# Mutating a helical minibinder against Pseudomonas TerB

The site on the tellurite resistance protein TerB from Pseudomonas posed a problem of mixed chemistry. Leucines and alanines lay among hydroxyl, amide and charged side chains, so a binder had to cover nonpolar surface while leaving polar groups with partners or access to water.

Target sequence: MGFLSNLGKNLAEQAKRFAPAALSPEKRFARGLITISALMTMADGSAEDSEVEKSSQIIAGHRSIQQHLTPADAHEMYGVIIGELQKAYTNSTSRLLEVNKRIAEIADSVKEPHWRRELIEFAGIMATSNSRGVAGDDERALQKKLSEALV

Starting minibinder, 91 residues: MTYDERIIKEIADNFFDFLEENKDSFLKFYEENGQSDDLDEKTTAFLEWFNKNNPKKFRKLMLLQGKASSDPEEFRERLIKELEERLKEVL

This is the structural model for those sequences.
């Protein structure tokens, strides 16, 4: 039973992350923005150090994030999430599972319609923030998944 | 029942409820793909098909995977065993 065992292995191998204490709704929204940035940074399966640093600076200055997290906390959260994605992105199965898990967690933790609309808008902005100025196929696919989960 | 046993049961119940709802399509997929040498490609194809056919159960699976125990090795062994045992009953 090849693919089912592979699925079970990948479902189980995700180490339980060090989850912070229960977050307020506002901090869950800020985490959603940070998570979307991390997902887009690694949309093709990896990230260059310059891309990570650029996205981290955007997060540190983001008004909606700044209202709920200090720049240092936001920077640290971004770095933790990037590291978790890098660890999970060892093959296409674990990458697909991790991406869809993160999207499901955002949709489960942020229920407010106006924040969901902001998350969708931010996903669009981050999808085009690469050096090309146009969203690539991986970023567009991710943007579509996020929009469908948050509608 | 322990926390881990509860999560494993929820994963298996959700997964096999989906398979039973889609039994004919699943059996076709399994016959065409279940013995593939490219397990990673076939597993991702299955997961995309699952998400397309039942987004709610797929989302529940995604959330349940994030609740894995702090002892992931034992959790993995028990989860794989449960999935394999229950799959035999479907096939």
């Amino acid at each position: 039973m090849g693919f089912l065992s592979n699925l079970g292995k990948n479902l189980a191998e995700q180490a339980k992350r060090f989850a912070p204490a229960a977050l307020s709704p506002e901090k869950r929204f800020a985490r959603g923005l940070i998570t979307i940035s991390a997902l887009m940074t690694m949309a093709d399966g990896s990230a260059e150090d310059s891309e990570v640093e650029k996205s981290s600076q955007i997060i540190a200055g983001h008004r909606s994030i700044q209202q709920h997290l200090t720049p240092a906390d936001a920077h640290e959260m971004y770095g933790v999430i990037i590291g978790e994605l890098q660890k999970a992105y060892t093959n296409s199965t674990s990458r697909l599972l991790e991406v869809n898990k993160r999207i499901a967690e955002i949709a489960d933790s942020v229920k407010e319609p106006h924040w969901r609309r902001e998350l969708i808008e931010f996903a669009g902005i981050m999808a085009t923030s690469n050096s090309r100025g146009v969203a690539g196929d991986d970023e567009r696919a991710l943007q579509k998944k996020l929009s469908e989960a948050l509608v | 029942m322990t926390y881990d046993e509860r999560i494993i049961k929820e994963i298996a119940d959700n997964f096999f409820d989906f398979l039973e709802e889609n039994k004919d399509s699943f059996l076709k997929f399994y016959e065409e793909n279940g013995q593939s040498d490219d397990l990673d490609e076939k597993t991702t194809a299955f997961l995309e098909w699952f998400n397309k056919n039942n987004p709610k159960k797929f989302r529940k699976l995604m959330l349940l995977q994030g609740k894995a125990s702090s002892d992931p090795e034992e959790f993995r062994e028990r989860l794989i065993k449960e999935l394999e045992e229950r799959l035999k009953e479907v096939l």

All structures and binding effects described here were predicted by computation, and none was measured at the bench. Each candidate carried one mutation of the parent, the best design up to that point.

## F to D at position 75

Changing F to D at position 75 was computed to be unfavorable. In the binder's fourth helix, F75 had rested against target A12, which aspartate only grazed. A short, charged side chain was probably a poor cover for that methyl group.

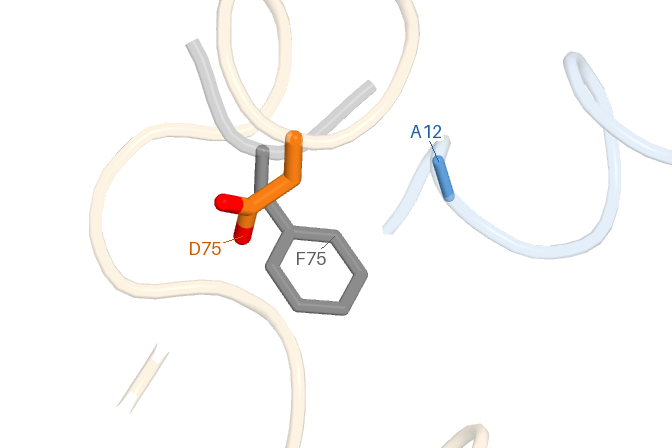
F to D at position 75 beside target A12, with the old side chain gray, the new one orange and the target blue. Here and below, any dashes link polar atoms that lie close in one sampled model; the text follows the consensus of the predictions, so the two can differ.

## L to I at position 39

L to I at position 39 was predicted to be neutral, and the parent was kept. Both isomers packed from the second helix against target G2, F3 and N6, suggesting some tolerance for different branching.

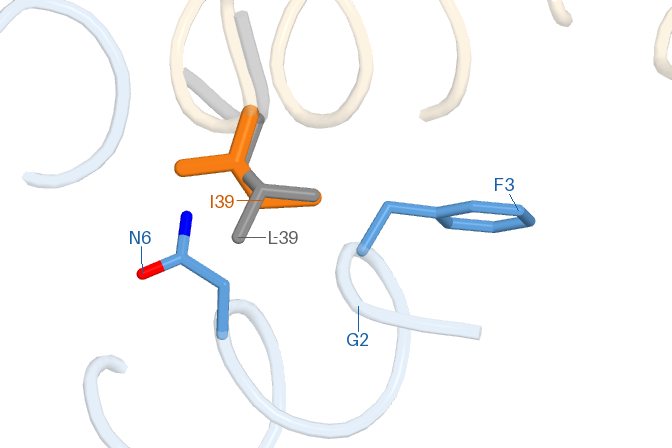
L to I at position 39, with target G2, F3 and N6.

## A to L at position 68

The candidate with A to L at position 68 scored below the parent. This loop alanine had brushed target Q14 and K16. Leucine reached target A15, but binder T44 lost target L96 and binder F75 lost target A12, which may have outweighed the gains.

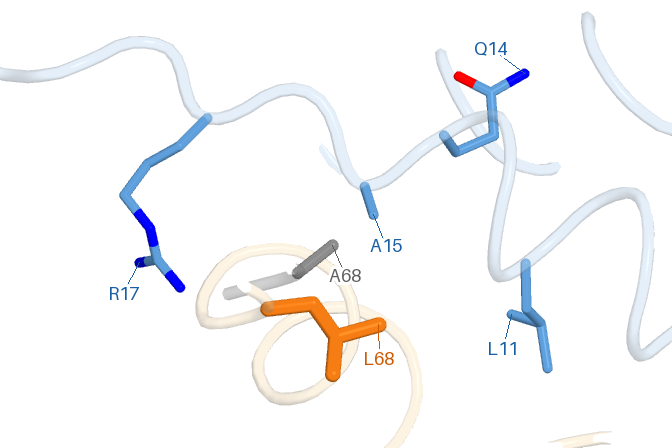
A to L at position 68, with target L11, Q14, A15 and R17.

## L to F at position 63

L to F at position 63 was predicted to be strongly deleterious. In the third helix, leucine had lain against target A104, E105 and D108. The binder shifted and the ring met target I82, G83 and Q86 instead, perhaps because it fitted the original spot poorly.

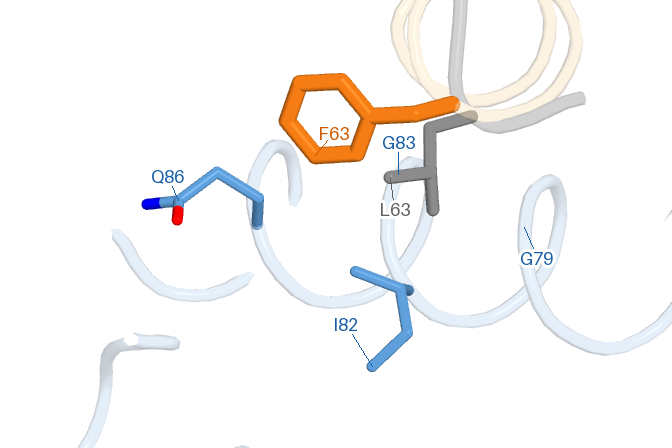
L to F at position 63, with the parent overlaid on the new pose near target I82, G83 and Q86.

## L to V at position 63

With L to V at position 63, the candidate scored far below the parent. No reliable binding arrangement emerged. Valine is shorter and less suited to helices, so it may have failed to sustain the contact around target A104.

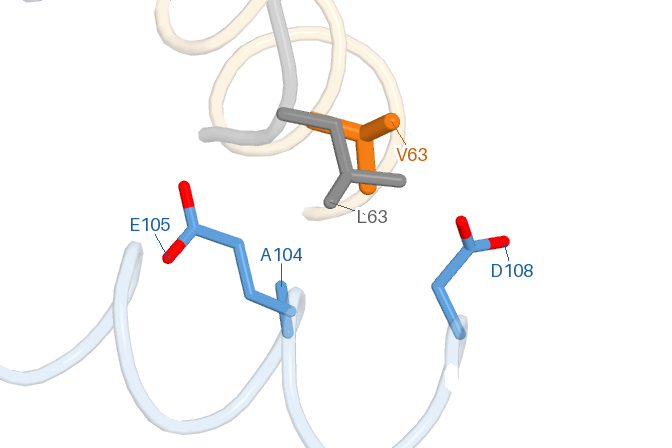
L to V at position 63, with target A104, E105 and D108.

## L to Y at position 63

L to Y at position 63 was computed to be highly unfavorable, and the binder's placement became uncertain. With two aromatics and valine all faring badly, this position seemed to need leucine's shape as well as its hydrophobicity.

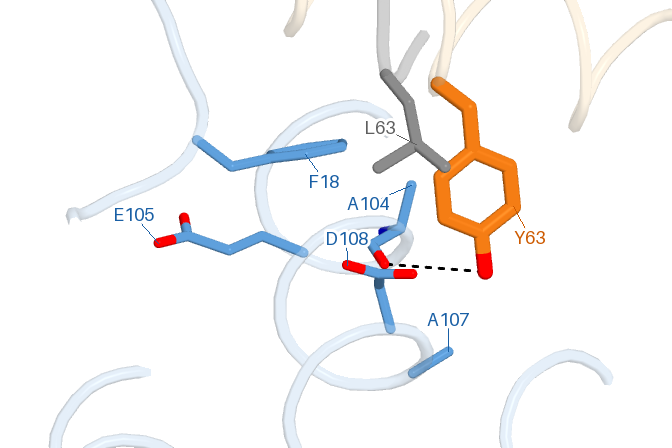
L to Y at position 63, with target F18, A104, E105 and D108.

## L to H at position 87

Mutating L to H at position 87 was predicted to be harmful. Both residues touched target M1 and L4 from the fourth helix. Histidine's polarity may have suited these partners less well, though the unchanged local contacts left the cause open.

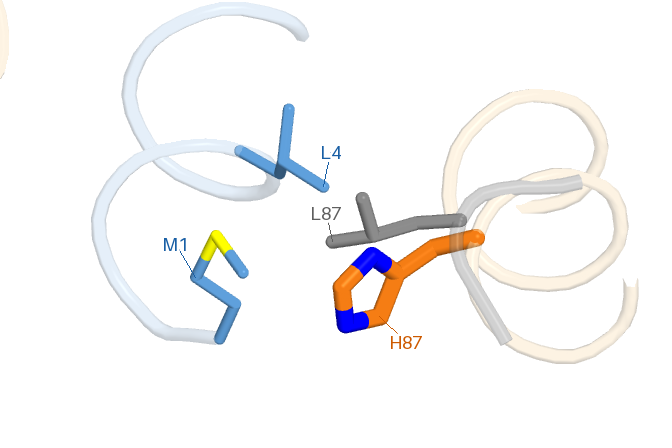
L to H at position 87, with target M1 and L4.

## R to N at position 76

R to N at position 76 was predicted to be very harmful. Arginine had leaned on target A12 from the fourth helix, whereas the candidate could not be placed with confidence. Asparagine's shorter reach or weaker helix preference could have been responsible.

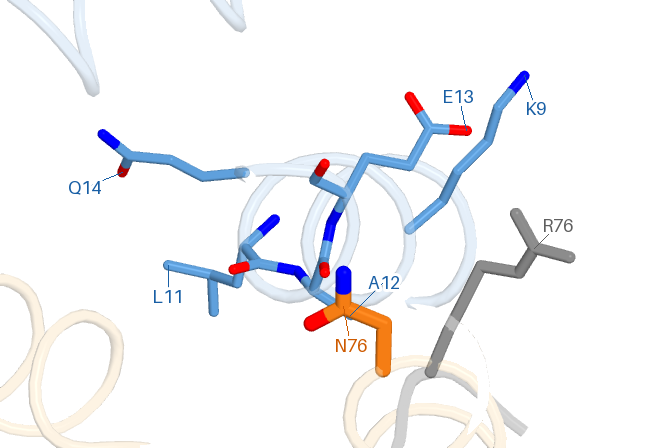
R to N at position 76, overlaid on the parent's pose near target L11, A12 and E13.

## T to S at position 43

T to S at position 43 was predicted to be harmless but was not adopted. In the second helix, serine kept the hydrogen bond to target N6 and the contact with target T93. It lost target L7 but bonded to the backbone of target F3, apparently an even trade.

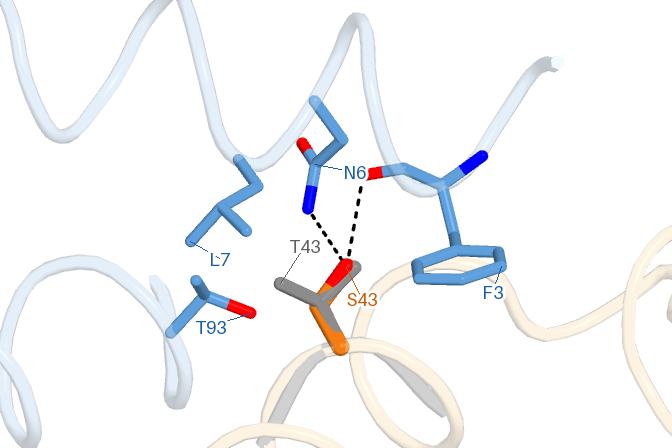
T to S at position 43, with target F3, N6, L7 and T93.

## L to F at position 61

The candidate carrying L to F at position 61 scored far below the parent. Leucine had contacted target L11 from the third helix. The ring may have crowded that junction, but there was no dependable complex to confirm it.

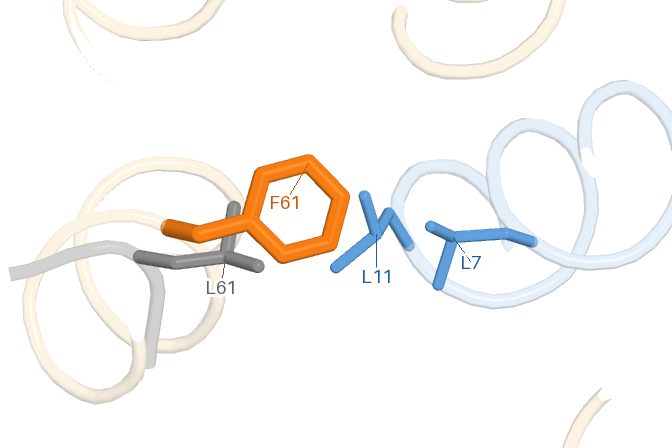
L to F at position 61, overlaid on the parent's pose near target L7 and L11.

## M to W at position 62

M to W at position 62 was predicted to be severely deleterious, leaving no convincing pose. Methionine, in the third helix, had fitted against target L97 and N100. A bulky, rigid indole probably could not follow the same contour.

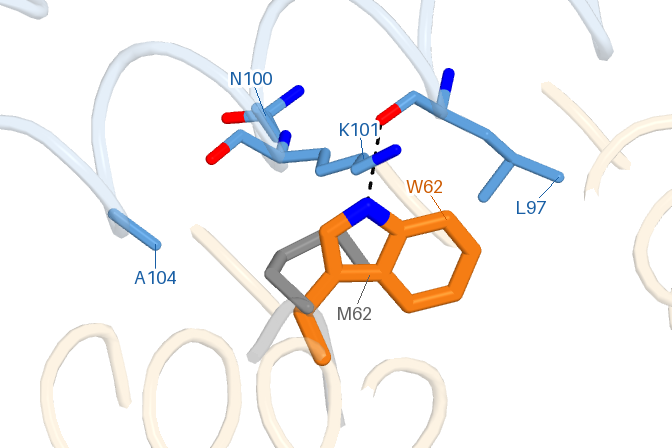
M to W at position 62, with target L97, N100, K101 and A104.

## L to W at position 47

Changing L to W at position 47 was computed to be very unfavorable. From the second helix, leucine had bridged target L7, L96 and L97. In a shifted pose, tryptophan touched target L7 and L11 and hydrogen-bonded to target N10, apparently poor compensation for leaving L96 and L97.

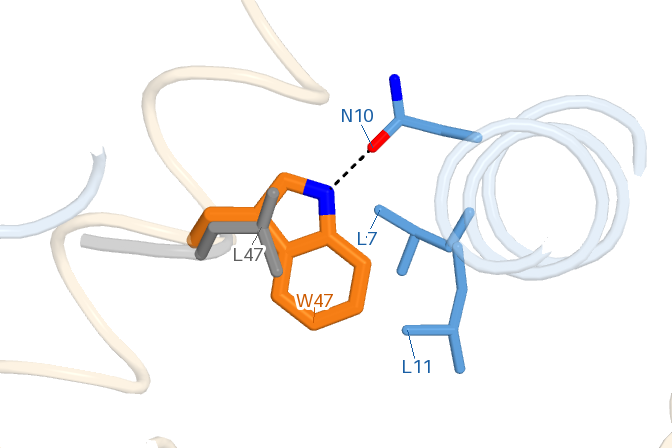
L to W at position 47, with the parent overlaid on the new pose near target L7, N10 and L11.

## L to Y at position 87

L to Y at position 87 scored about level with the parent, which stayed. Tyrosine preserved the packing against target M1 and L4. A ring was therefore tolerated, and tyrosine's larger nonpolar face may explain why it fared better than histidine.

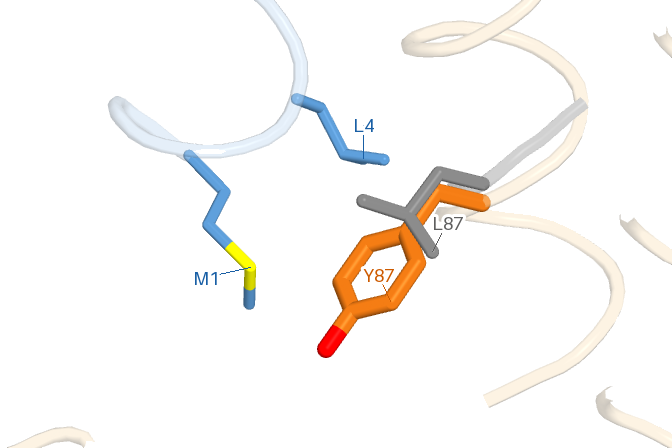
L to Y at position 87, with target M1 and L4.

## L to R at position 47

L to R at position 47 was predicted to be deleterious. The binder moved, and arginine bonded to the backbone of target N10 and formed a salt bridge with target E76, while approaching the like charge of target R17. As with tryptophan, new polar contacts did not seem to repay the lost leucine packing.

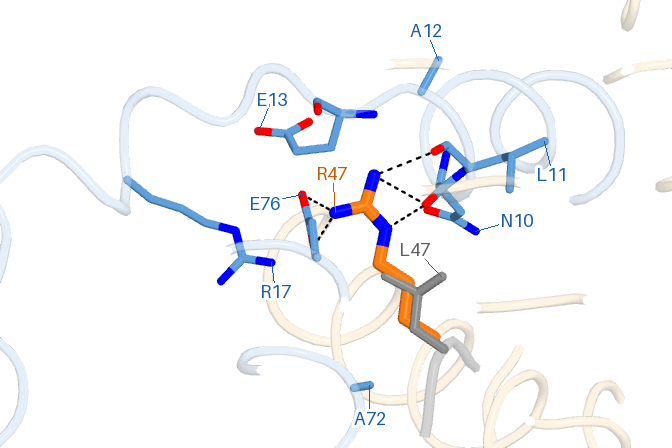
L to R at position 47, with the parent overlaid on the new pose near target N10, R17 and E76.

## F to I at position 15

F to I at position 15 was predicted to be beneficial, and this candidate became the parent. Phenylalanine had covered target L4 and L7 from the first helix, while isoleucine only skimmed L7. Binder F46 now reached target L4, binder L39 met target M1, and binder D40 exchanged its bonds to target S92 for one to N6. The smaller residue may have let the surrounding interface settle.

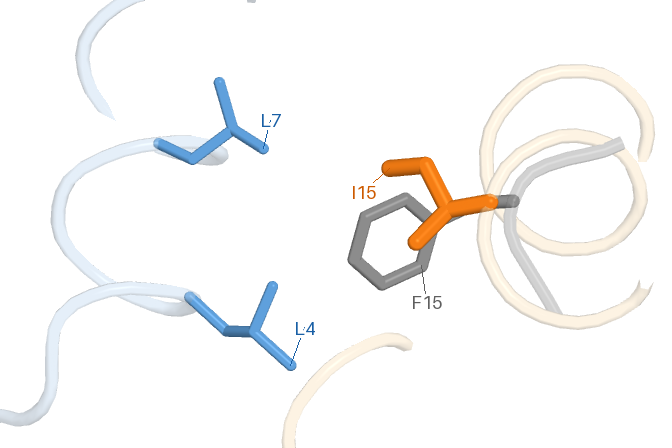
F to I at position 15, with target L4 and L7.

## F to P at position 75

With F to P at position 75, the candidate scored far below the new parent. The contact with target A12 disappeared and the binder shifted. Proline, like aspartate, gave up the aromatic packing, and it may also have distorted the fourth helix.

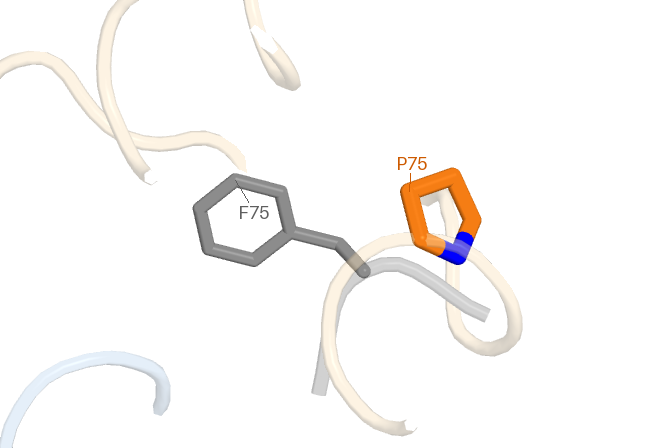
F to P at position 75, with the parent overlaid on the new pose and no target residue close enough to draw.

## E to D at position 48

E to D at position 48 was computed to be strongly unfavorable. Glutamate had lain against target L96 from the second helix, but aspartate hardly reached it, and binder M62 lost target K101. Since the charge was unchanged, side-chain length or helix preference probably mattered.

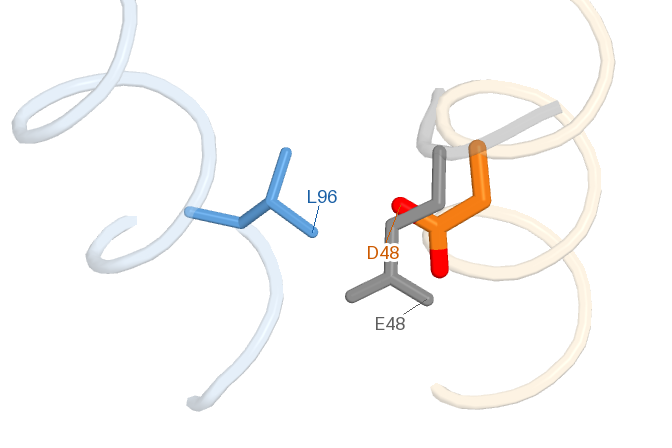
E to D at position 48, with target L96.

## K to E at position 60

K to E at position 60 scored far above the parent and was carried forward. Neither residue made a lasting target contact from this third-helix position, so direct contacts did not explain the gain. The pose changed: binder F26, F29 and Y30 left target F3, while binder D40 regained target S92 and bonded through its backbone to target T93. The charge reversal may have acted through longer-range electrostatics or the binder's own fold.

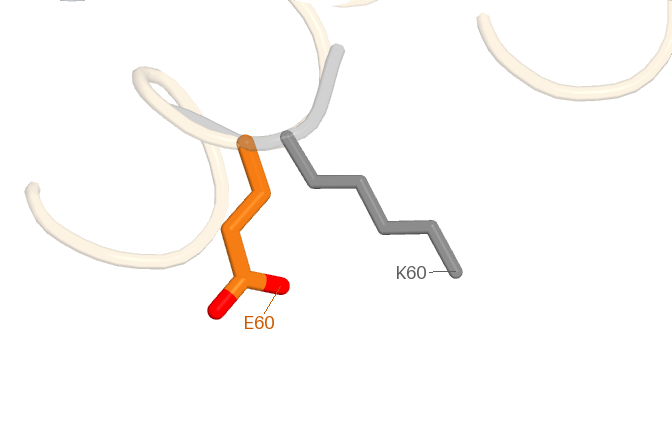
K to E at position 60, with no target residue close enough to draw.

## The resulting design and what the target favored

The best design combined F to I at position 15 with K to E at position 60. It scored far above the start, with a confidently predicted interface.

Final sequence: MTYDERIIKEIADNIFDFLEENKDSFLKFYEENGQSDDLDEKTTAFLEWFNKNNPKKFRELMLLQGKASSDPEEFRERLIKELEERLKEVL

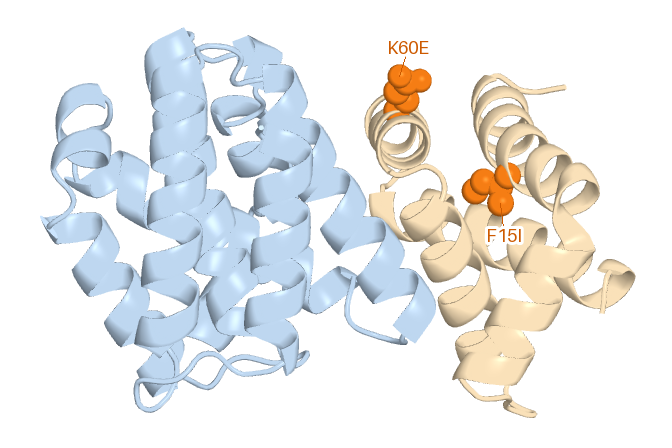
The final complex, with the target pale blue, the binder pale orange and the mutated side chains as orange spheres.

The predictions favored a binder whose second, third and fourth helices gathered around target L96 and L97, with the target's N-terminal segment no longer part of the interface. Nonpolar side chains carried the center: binder L47 and F58 covered target L96, binder M62, L79 and I80 covered target L97, and binder L63 lay against target A104.

Polar residues secured the rim. Binder D40 and T44 hydrogen-bonded to target S92 and T93, and binder Q65 to the backbone of target L97. Long charged side chains supplied both packing and salt bridges, binder E48 pairing with target K145 and binder R76 with target E98.

The predictions thus favored leucine at binder positions 47, 61 and 63, methionine at 62 and phenylalanine at 75, along with isoleucine at 15 and glutamate at 60 outside the final contacts. They argued against aromatic bulk at 47 and 61 to 63, arginine at 47, and shorter side chains at 48, 63 and 76, although those mutations were all tested before the final change of pose.